Designing a minibinder against a DUF3168 domain-containing protein

The target is a DUF3168 domain-containing protein with this sequence: MSSSPDIIKDASDALKPISDRKIIVMQGWYDKNIHDKHVTLWDLGENDENYSDDDAEGVTLSVQVTIFSESDEVELAREIKSLMKANDFSFDGRNGDDSKPEDGIYMKAQRFSKFYETEE

The starting binder has this sequence: NLAREIINIIANNTGFHPFDPEELEDLSDEELKEYKERLKKARHDKAAFFDIVIELYKFARRKKQ

This is the structural model for those sequences.
């Protein structure tokens, strides 16, 4: 890579329709001072198992997109998945963490990856 | 203290400060030591690291009901 790929920027750009309707999309963690749903982006880094025998032409980076909400946001999670896939992310699944919150805040986590070609 | 150590470990690996120290006050020293060691062990595998952070978040929040 001639410069670092920015998976957080690319994920944020992919989710612009969500942020355009005033749902907070941010890099970070649950913010208890935000008393509304918010979507967080977590940079999971490079996948070490992404190397290919055909002389690896780039890197795959991974990101987790997590919804924190007082509601069970099944529809928003589906929309996030659709938007990410339309923007060249692959859906890697849920990390076994779609749990009912103890304090009434639902957390829905989905993981995605994107391949970035090497540049000269 | 152990709570601040955990917060620093998470911040150093992720760039986030996910807890105020007060949010971890009700965890025992044994629980905090265990999470500290698990986080340190996982710091080179961010997916596993964030799984532990999520677990800690849920555990700390169980006392808010």
């Amino acid at each position: 890579m001639s410069s670092s790929p920015d998976i957080i920027k690319d994920a944020s750009d992919a989710l612009k329709p969500i942020s355009d309707r005033k749902i907070i999309v941010m890099q970070g963690w649950y913010d208890k001072n935000i008393h509304d749903k918010h979507v967080t982006l977590w940079d999971l880094g490079e996948n070490d198992e992404n190397y290919s025998d055909d002389d690896a032409e780039g890197v795959t980076l991974s990101v987790q997109v997590t919804i924190f909400s007082e509601s069970d946001e099944v529809e928003l999670a589906r929309e996030i998945k659709s938007l990410m896939k339309a923007n060249d992310f692959s859906f890697d699944g849920r990390n076994g963490d779609d749990s009912k919150p103890e304090d009434g805040i639902y957390m829905k986590a989905q993981r995605f990856s994107k391949f970035y070609e090497t540049e000269e | 203290n152990l709570a601040r150590e955990i917060i620093n470990i998470i911040a150093n690996n992720t760039g986030f400060h996910p807890f105020d120290p007060e949010e971890l006050e009700d965890l025992s020293d044994e629980e905090l030591k265990e999470y500290k060691e698990r986080l340190k062990k996982a710091r080179h595998d961010k997916a596993a690291f964030f799984d532990i952070v999520i677990e800690l978040y849920k555990f700390a929040r169980r006392k808010k009901q």

All structures and outcomes here are computed predictions, and none has been confirmed by experiment.

In round 1, changing the binder's Lys46 to Arg, Ile54 to Lys and Gln65 to Asn makes a better binder: agree or disagree? Disagree; it is predicted to bind worse, and the starting design remains the running best. In the binder's fourth helix, Lys46 rests on target Leu44 and Ile54 on target Trp29 and Met107, while the terminal Gln65 meets target Glu102. The variant cannot be placed reliably on the target. A charge at the greasy position 54 is a plausible cause, though the three effects cannot be separated.

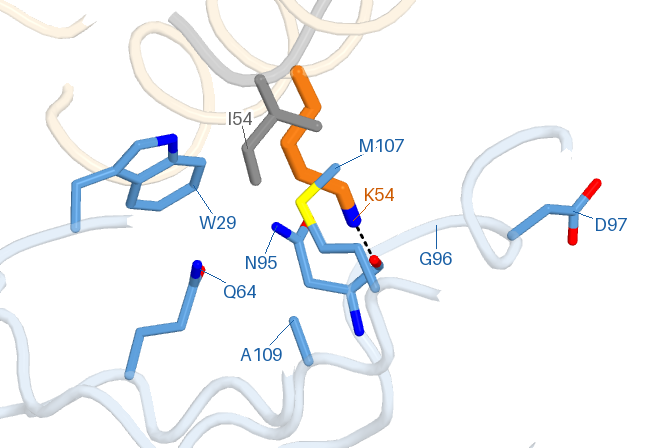
Ile54 to Lys near target Trp29, Asn95 and Met107, with the old side chain gray, the new one orange and target residues blue. Dashes in these pictures mark polar contacts in a single prediction; a bond that most other predictions lack is treated as absent in the text.

What do Ala47 to Glu, Val53 to Tyr and Ile54 to Glu do to target engagement in round 2? They probably weaken it, according to the prediction, and are dropped. Binder Ala47 makes a backbone hydrogen bond to target Arg111, and binder Val53 and Ile54 both lean on target Trp29. No dependable binding arrangement emerges for the variant, perhaps because extra bulk and charge suit that aromatic patch poorly.

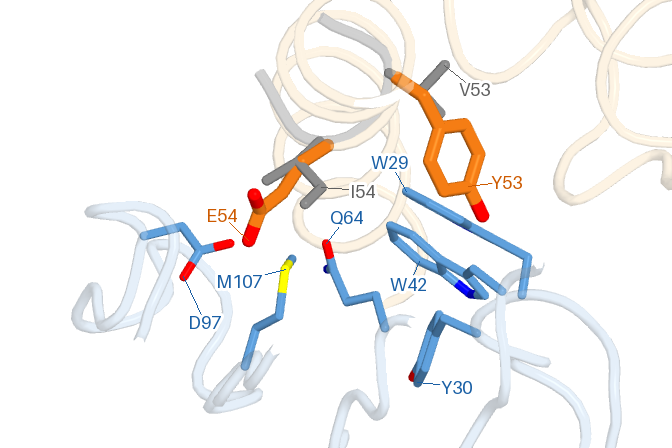
Ile54 to Glu and Val53 to Tyr, overlaid on the earlier design's pose, near target Trp29, Trp42 and Met107.

Would the round 3 variant, Glu23 to Lys, be preferred over the running best? No; neither is predicted to bind better, so Glu23 stays. This residue in the binder's second helix loses its salt bridge to target Lys32, while binder Phe50 picks up a contact with target Trp29. The salt bridge seems to contribute little at this stage.

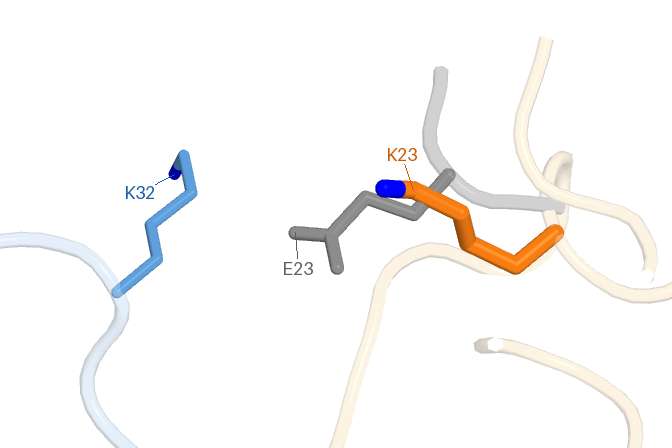
Glu23 to Lys beside target Lys32.

Does Lys33 to Glu sacrifice binding strength in round 4? No, predicted strength is preserved, but with no gain the substitution is not kept. Neither side chain at this spot in the binder's third helix keeps contact with the target, which likely explains why reversing the charge matters so little.

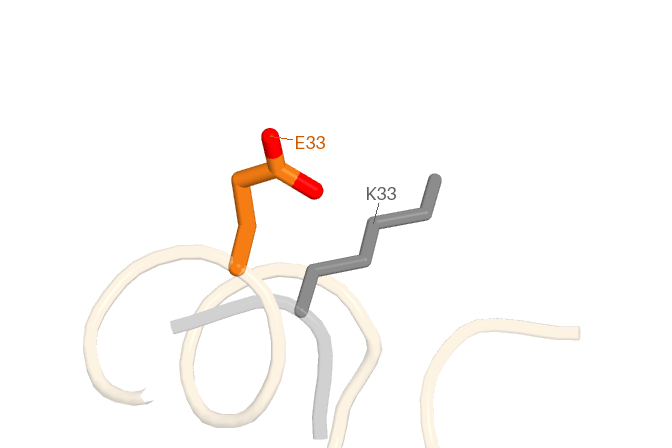
Lys33 to Glu, with no target residue close enough to draw.

Do Pro18 to Glu, Val53 to Gly and Gln65 to His improve affinity in round 5? No, predicted affinity drops, and the running best stands. The binder's loop residue Pro18 and helical Val53 both lie against target Trp29, and its Gln65 touches target Glu102. The variant's placement is uncertain. Taking nonpolar partners away from that tryptophan may be responsible, and glycine could also loosen the helix.

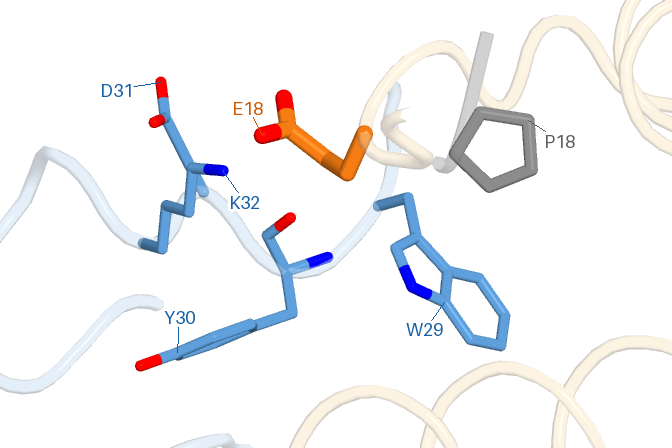
Pro18 to Glu, overlaid on the earlier design's pose, near target Trp29, Tyr30, Asp31 and Lys32.

In round 6, Phe50 to Tyr, Ile54 to Arg and Lys58 to Arg beat the running best: agree or disagree? Disagree; the variant is predicted to bind worse and is set aside. Binder Phe50 covers target Trp42 and Leu44, and binder Ile54 and Lys58 share target Met107. The variant yields no trustworthy complex. As in rounds 1 and 2, position 54 becomes charged, which strengthens the suspicion that it needs to be nonpolar.

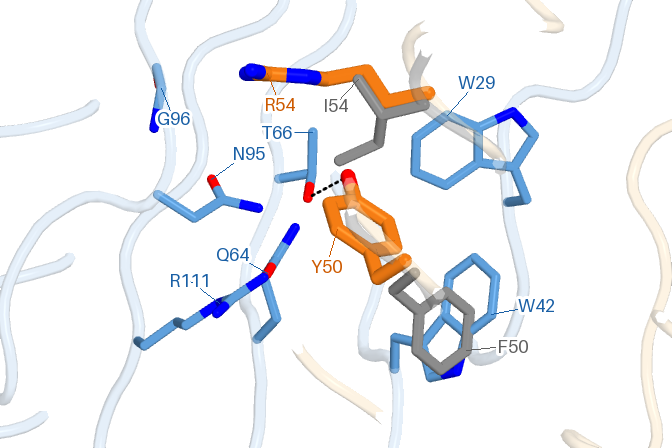
Phe50 to Tyr and Ile54 to Arg near target Trp29, Trp42, Gln64 and Asn95.

What follows for target engagement from Ile54 to Met and Tyr57 to Trp in round 7? Engagement is predicted to be far stronger, and this variant becomes the running best. Binder Met54 keeps the contact with target Met107 and trades target Trp29 for Trp42, Gln64 and Asn95. Binder Trp57 retains the tyrosine's target partners, Trp29, Phe68 and Met107, and adds Tyr30 and Ile105. Elsewhere, binder Lys58 reaches target Glu102, and binder Glu23 loses its salt bridge. A flexible nonpolar chain and a broader ring probably fill this hydrophobic surface better, though neither can be credited alone.

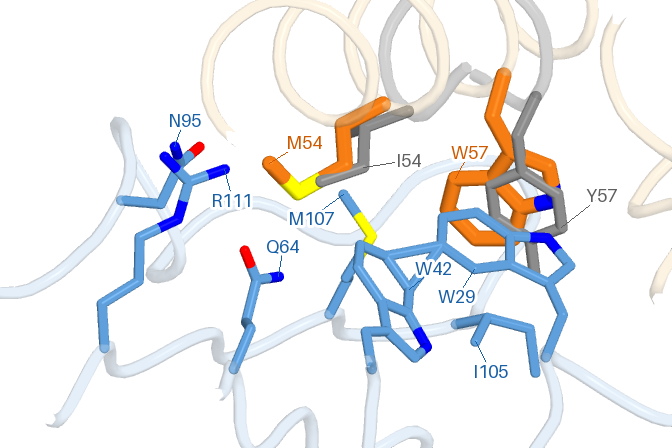
Ile54 to Met and Tyr57 to Trp among target Trp29, Trp42, Ile105 and Met107.

Would Lys46 to Leu, in round 8, be preferred for engaging the target? No, the running best is predicted to bind better and is retained. Leucine sits on target Leu44 as lysine does, while binder Lys58 slips away from target Glu102. The local contacts do not explain the decline.

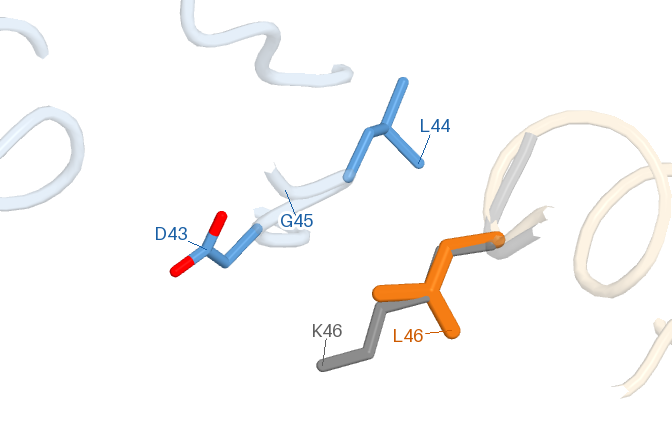
Lys46 to Leu beside target Asp43, Leu44 and Gly45.

Do Phe50 to Trp and Met54 to Tyr sacrifice binding strength in round 9? Yes, a great deal of predicted strength is lost, and both are discarded. Binder Trp50 stays on target Trp42 but leaves Leu44 for Trp29, Gln64 and Met107. Binder Tyr54 keeps only target Asn95 and Met107, giving up Trp42 and Gln64. Two enlarged rings one helical turn apart may be competing for space.

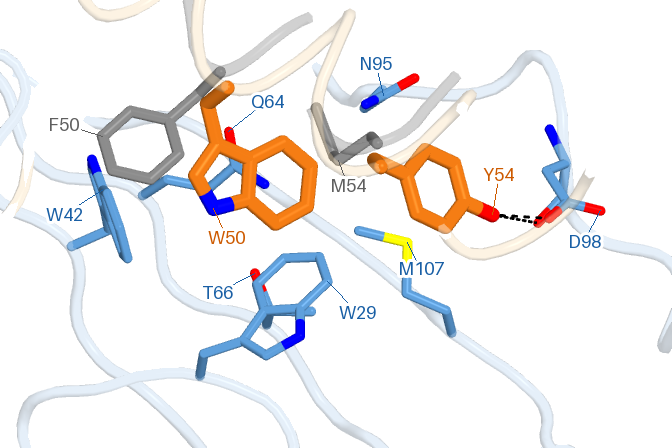
Phe50 to Trp and Met54 to Tyr near target Trp29, Trp42, Asn95 and Met107.

Can Thr14 to Gln, Phe16 to Val and Phe50 to Leu improve affinity in round 10? Yes, predicted affinity improves, and all three enter the running best. In the binder's first helix, Thr14 has no lasting contact, whereas the longer Gln14 reaches target Trp42 and hydrogen bonds to the backbone of target Asp43. In the following loop, Phe16 touches target Gly28, Trp29 and Trp42, and Val16 keeps only Gly28. Binder Leu50 holds on to target Trp42 and Leu44 and adds Trp29 and Gln64.

Contacts shift elsewhere too. Binder Glu22 forms a salt bridge with target Lys32, binder Trp57 meets target Glu102, and binder Arg61 hydrogen bonds to the backbone of target Asp103. Binder Val53 and Met54 release target Trp29 and Trp42, respectively. Smaller side chains may let the surfaces settle together, but each substitution's share is unknown.

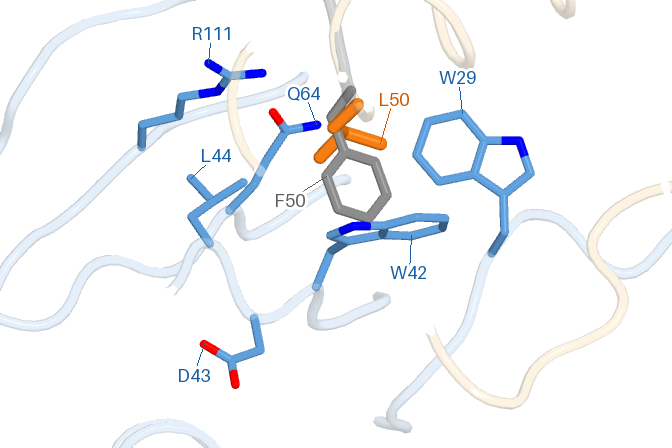
Phe50 to Leu among target Trp29, Trp42, Leu44 and Gln64.

In round 11, Phe19 to Met gives a better binder than the running best: agree or disagree? Disagree; it is predicted to bind far worse, so Phe19 stays. Neither residue at this binder loop position touches the target consistently. Yet binder Glu22 loses target Lys32 and binder Trp57 loses target Glu102 and Ile105, although binder Gln14 gains a hydrogen bond to target Trp42. The phenylalanine may support the binder's own shape, acting on the interface indirectly.

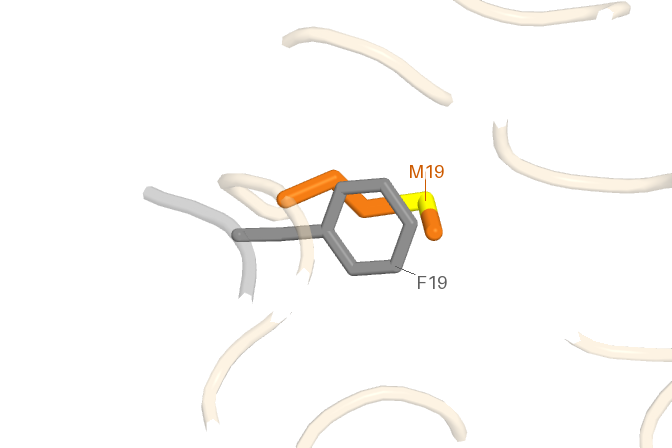
Phe19 to Met, with no target residue near enough to be shown.

How do Pro18 to Met, Lys58 to Arg and Lys64 to Arg affect target engagement in round 12? Weaker engagement is expected, and none is kept. Binder Met18 extends the proline's contact with target Trp29 to Gly28 and Trp42. Binder Arg58 keeps target Met107 but loses Glu102, and position 64 gives up a glancing contact with target Asp103. The contacts that binder Glu22, Trp57 and Arg61 gained in round 10 also vanish, which may outweigh the added packing.

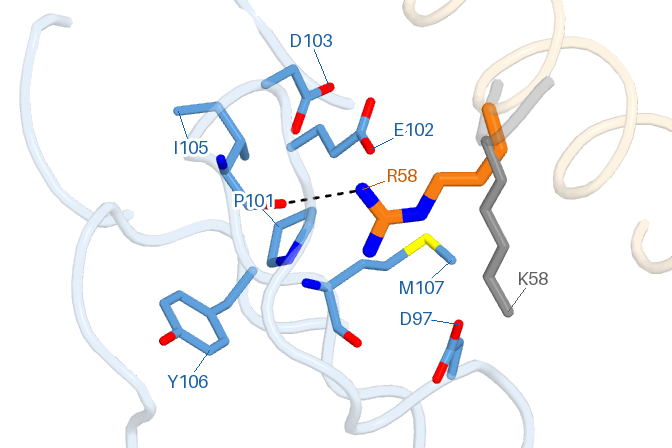
Lys58 to Arg near target Glu102, Asp103 and Met107.

Would Pro18 to Met alone, in round 13, be preferred over the running best? No, the running best is predicted to bind far better and stays. Methionine touches target Trp42 as well as Trp29, but the distant end of the interface frays: binder Arg61 loses target Ile105 and its hydrogen bond to the backbone of target Asp103, and binder Arg62 loses its packing against target Glu102. Proline's compact, rigid ring may help seat the whole binder.

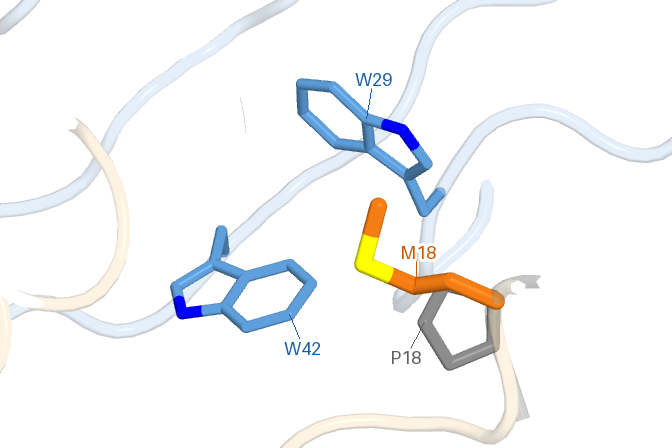
Pro18 to Met beside target Trp29 and Trp42.

Does pairing Pro18 to Met with Glu37 to Arg sacrifice binding strength in round 14? Yes, computed strength falls sharply, and the pair is dropped. Binder Met18 spreads from target Trp29 onto Gly28 and Trp42, and binder Lys58 gains a hydrogen bond to the backbone of target Asp97. Position 37, in the binder's third helix, makes no stable target contact either way. These contacts do not account for the loss, but round 13 points to the missing proline.

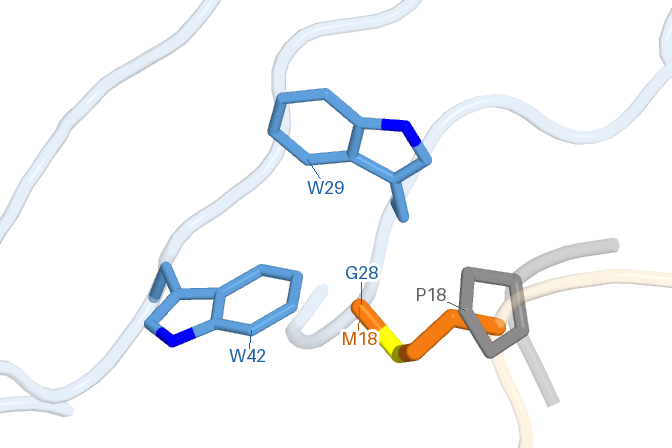
Pro18 to Met beside target Gly28, Trp29 and Trp42.

Is affinity improved by Pro18 to Met with Lys58 to Arg in round 15? No, modelled affinity drops, leaving the running best unchanged. Binder Met18 again meets target Gly28, Trp29 and Trp42, and binder Phe19 now touches target Trp29. Binder Arg58 keeps target Met107 and exchanges target Glu102 for a salt bridge with Asp103 and a hydrogen bond to the Ile105 backbone. Binder Glu22, Trp57 and Arg61 all lose contacts. Both Met18 variants carrying Arg58 suffer less than those without it, so arginine may compensate in part.

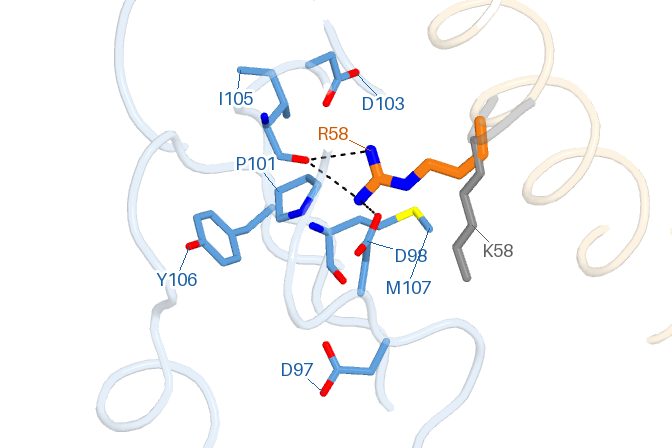
Lys58 to Arg near target Asp103, Ile105 and Met107.

In round 16, Asp20 to Tyr outdoes the running best: agree or disagree? Agree, it is predicted to bind better and becomes the running best. The binder's loop aspartate offers a salt bridge to target Lys32. Tyrosine instead lies along target Asp31, Lys32 and Asn33, hydrogen bonding to Asp31 and Asn33, while binder Glu22 and Glu23 close in on that lysine. A ring bearing a hydroxyl probably suits this polar target loop by supplying both surface contact and hydrogen bonds.

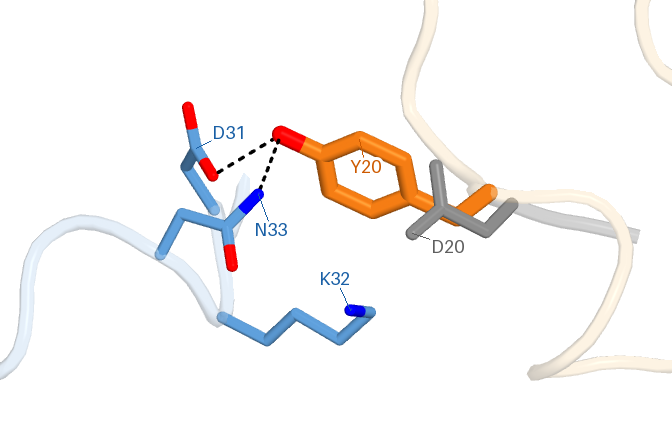
Asp20 to Tyr beside target Asp31, Lys32 and Asn33.

What does Glu23 to Asp mean for target engagement in round 17? The prediction is much weaker engagement, so Glu23 remains. The shorter side chain only grazes target Lys32. Binder Tyr20 also loses target Asp31, and binder Glu22 stops resting on target Lys32, though binder Asp51 gains a hydrogen bond to target Asn95. Since charge is unchanged, reach or local helix shape seems to matter. This position tolerates lysine in round 3, so its importance may depend on the contacts since formed around binder Tyr20.

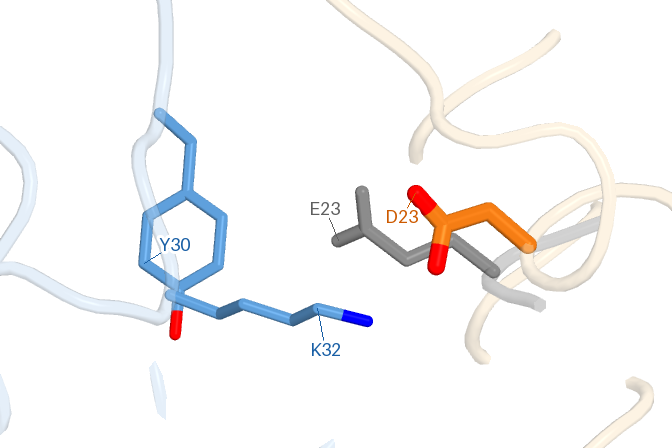
Glu23 to Asp near target Tyr30 and Lys32.

Would Asp51 to Glu, Met54 to Leu and Arg62 to Tyr be preferred in round 18? No, the running best is predicted to bind far better and is kept. Binder Asp51 and Arg62 form salt bridges with target Arg111 and Glu102, respectively, and binder Met54 now lies against target Trp29, Asn95 and Met107. The variant has no reliable docking position. Disturbed charge pairs or leucine's shorter, branched shape could each contribute.

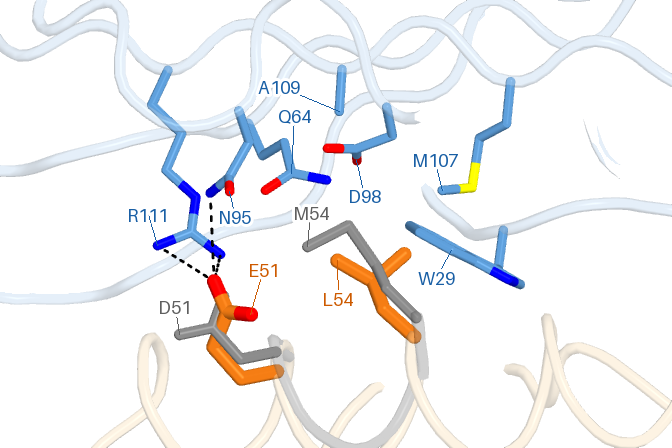
Met54 to Leu and Asp51 to Glu near target Trp29, Asn95, Met107 and Arg111.

Do Leu50 to Ile and Asp51 to Ser sacrifice binding strength in round 19? Yes, predicted strength falls steeply, and neither is adopted. Binder Leu50 nestles among target Trp29, Trp42, Leu44 and Gln64, beside the salt bridge from binder Asp51 to target Arg111. How the variant would sit is unresolved. Serine cannot supply that charge, and isoleucine's branching near the backbone may fit poorly, but the effects are not isolated.

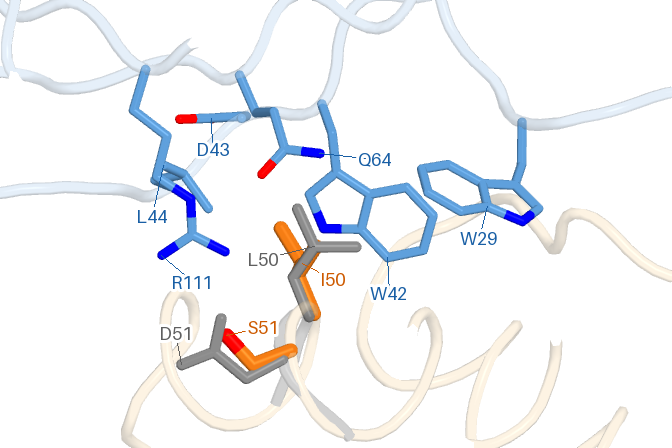
Leu50 to Ile and Asp51 to Ser, overlaid on the earlier design's pose, near target Trp42, Leu44 and Arg111.

The best design overall comes from round 16 and is predicted to bind far better than the start. It carries Thr14 to Gln, Phe16 to Val, Asp20 to Tyr, Phe50 to Leu, Ile54 to Met and Tyr57 to Trp, and its interface is modelled with confidence.

Its sequence is: NLAREIINIIANNQGVHPFYPEELEDLSDEELKEYKERLKKARHDKAAFLDIVMELWKFARRKKQ

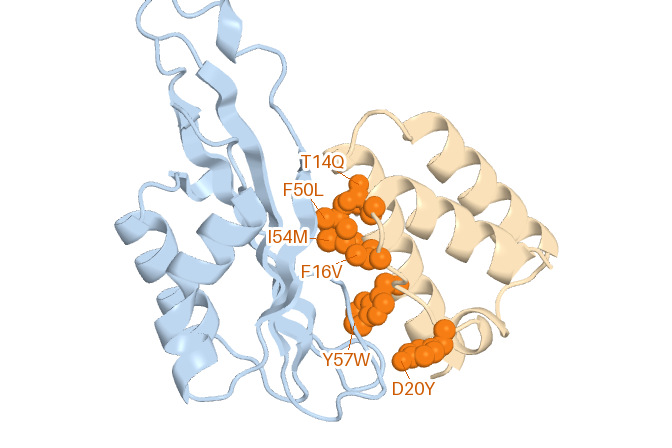
The whole final complex, with the target pale blue, the binder pale orange and side chains that differ from the start as orange spheres.

What, then, does this target want from a binder? The predictions favor a nonpolar helix face over the target's Trp29, Trp42, Leu44, Phe68 and Met107: a medium-sized leucine at binder position 50, a flexible methionine at 54 and a broad tryptophan at 57, with binder Gln14 and Val16 alongside. These arrive in groups, so the evidence supports the combinations. Against the target's loop from Trp29 to Asn33, single substitutions favor the binder's rigid Pro18, hydrogen-bonding Tyr20 and longer acidic Glu23, with Phe19 apparently giving support from behind. The favored design also keeps Lys46 and pairs binder Glu22, Asp51, Arg61 and Arg62 with the opposite charges of target Lys32, Arg111, Asp103 and Glu102, respectively.

The predictions disfavor methionine at binder position 18 or 19, aspartate at 23 and leucine at 46. They also disfavor the combinations that put a charge at 54, enlarge both 50 and 54, or replace Asp51.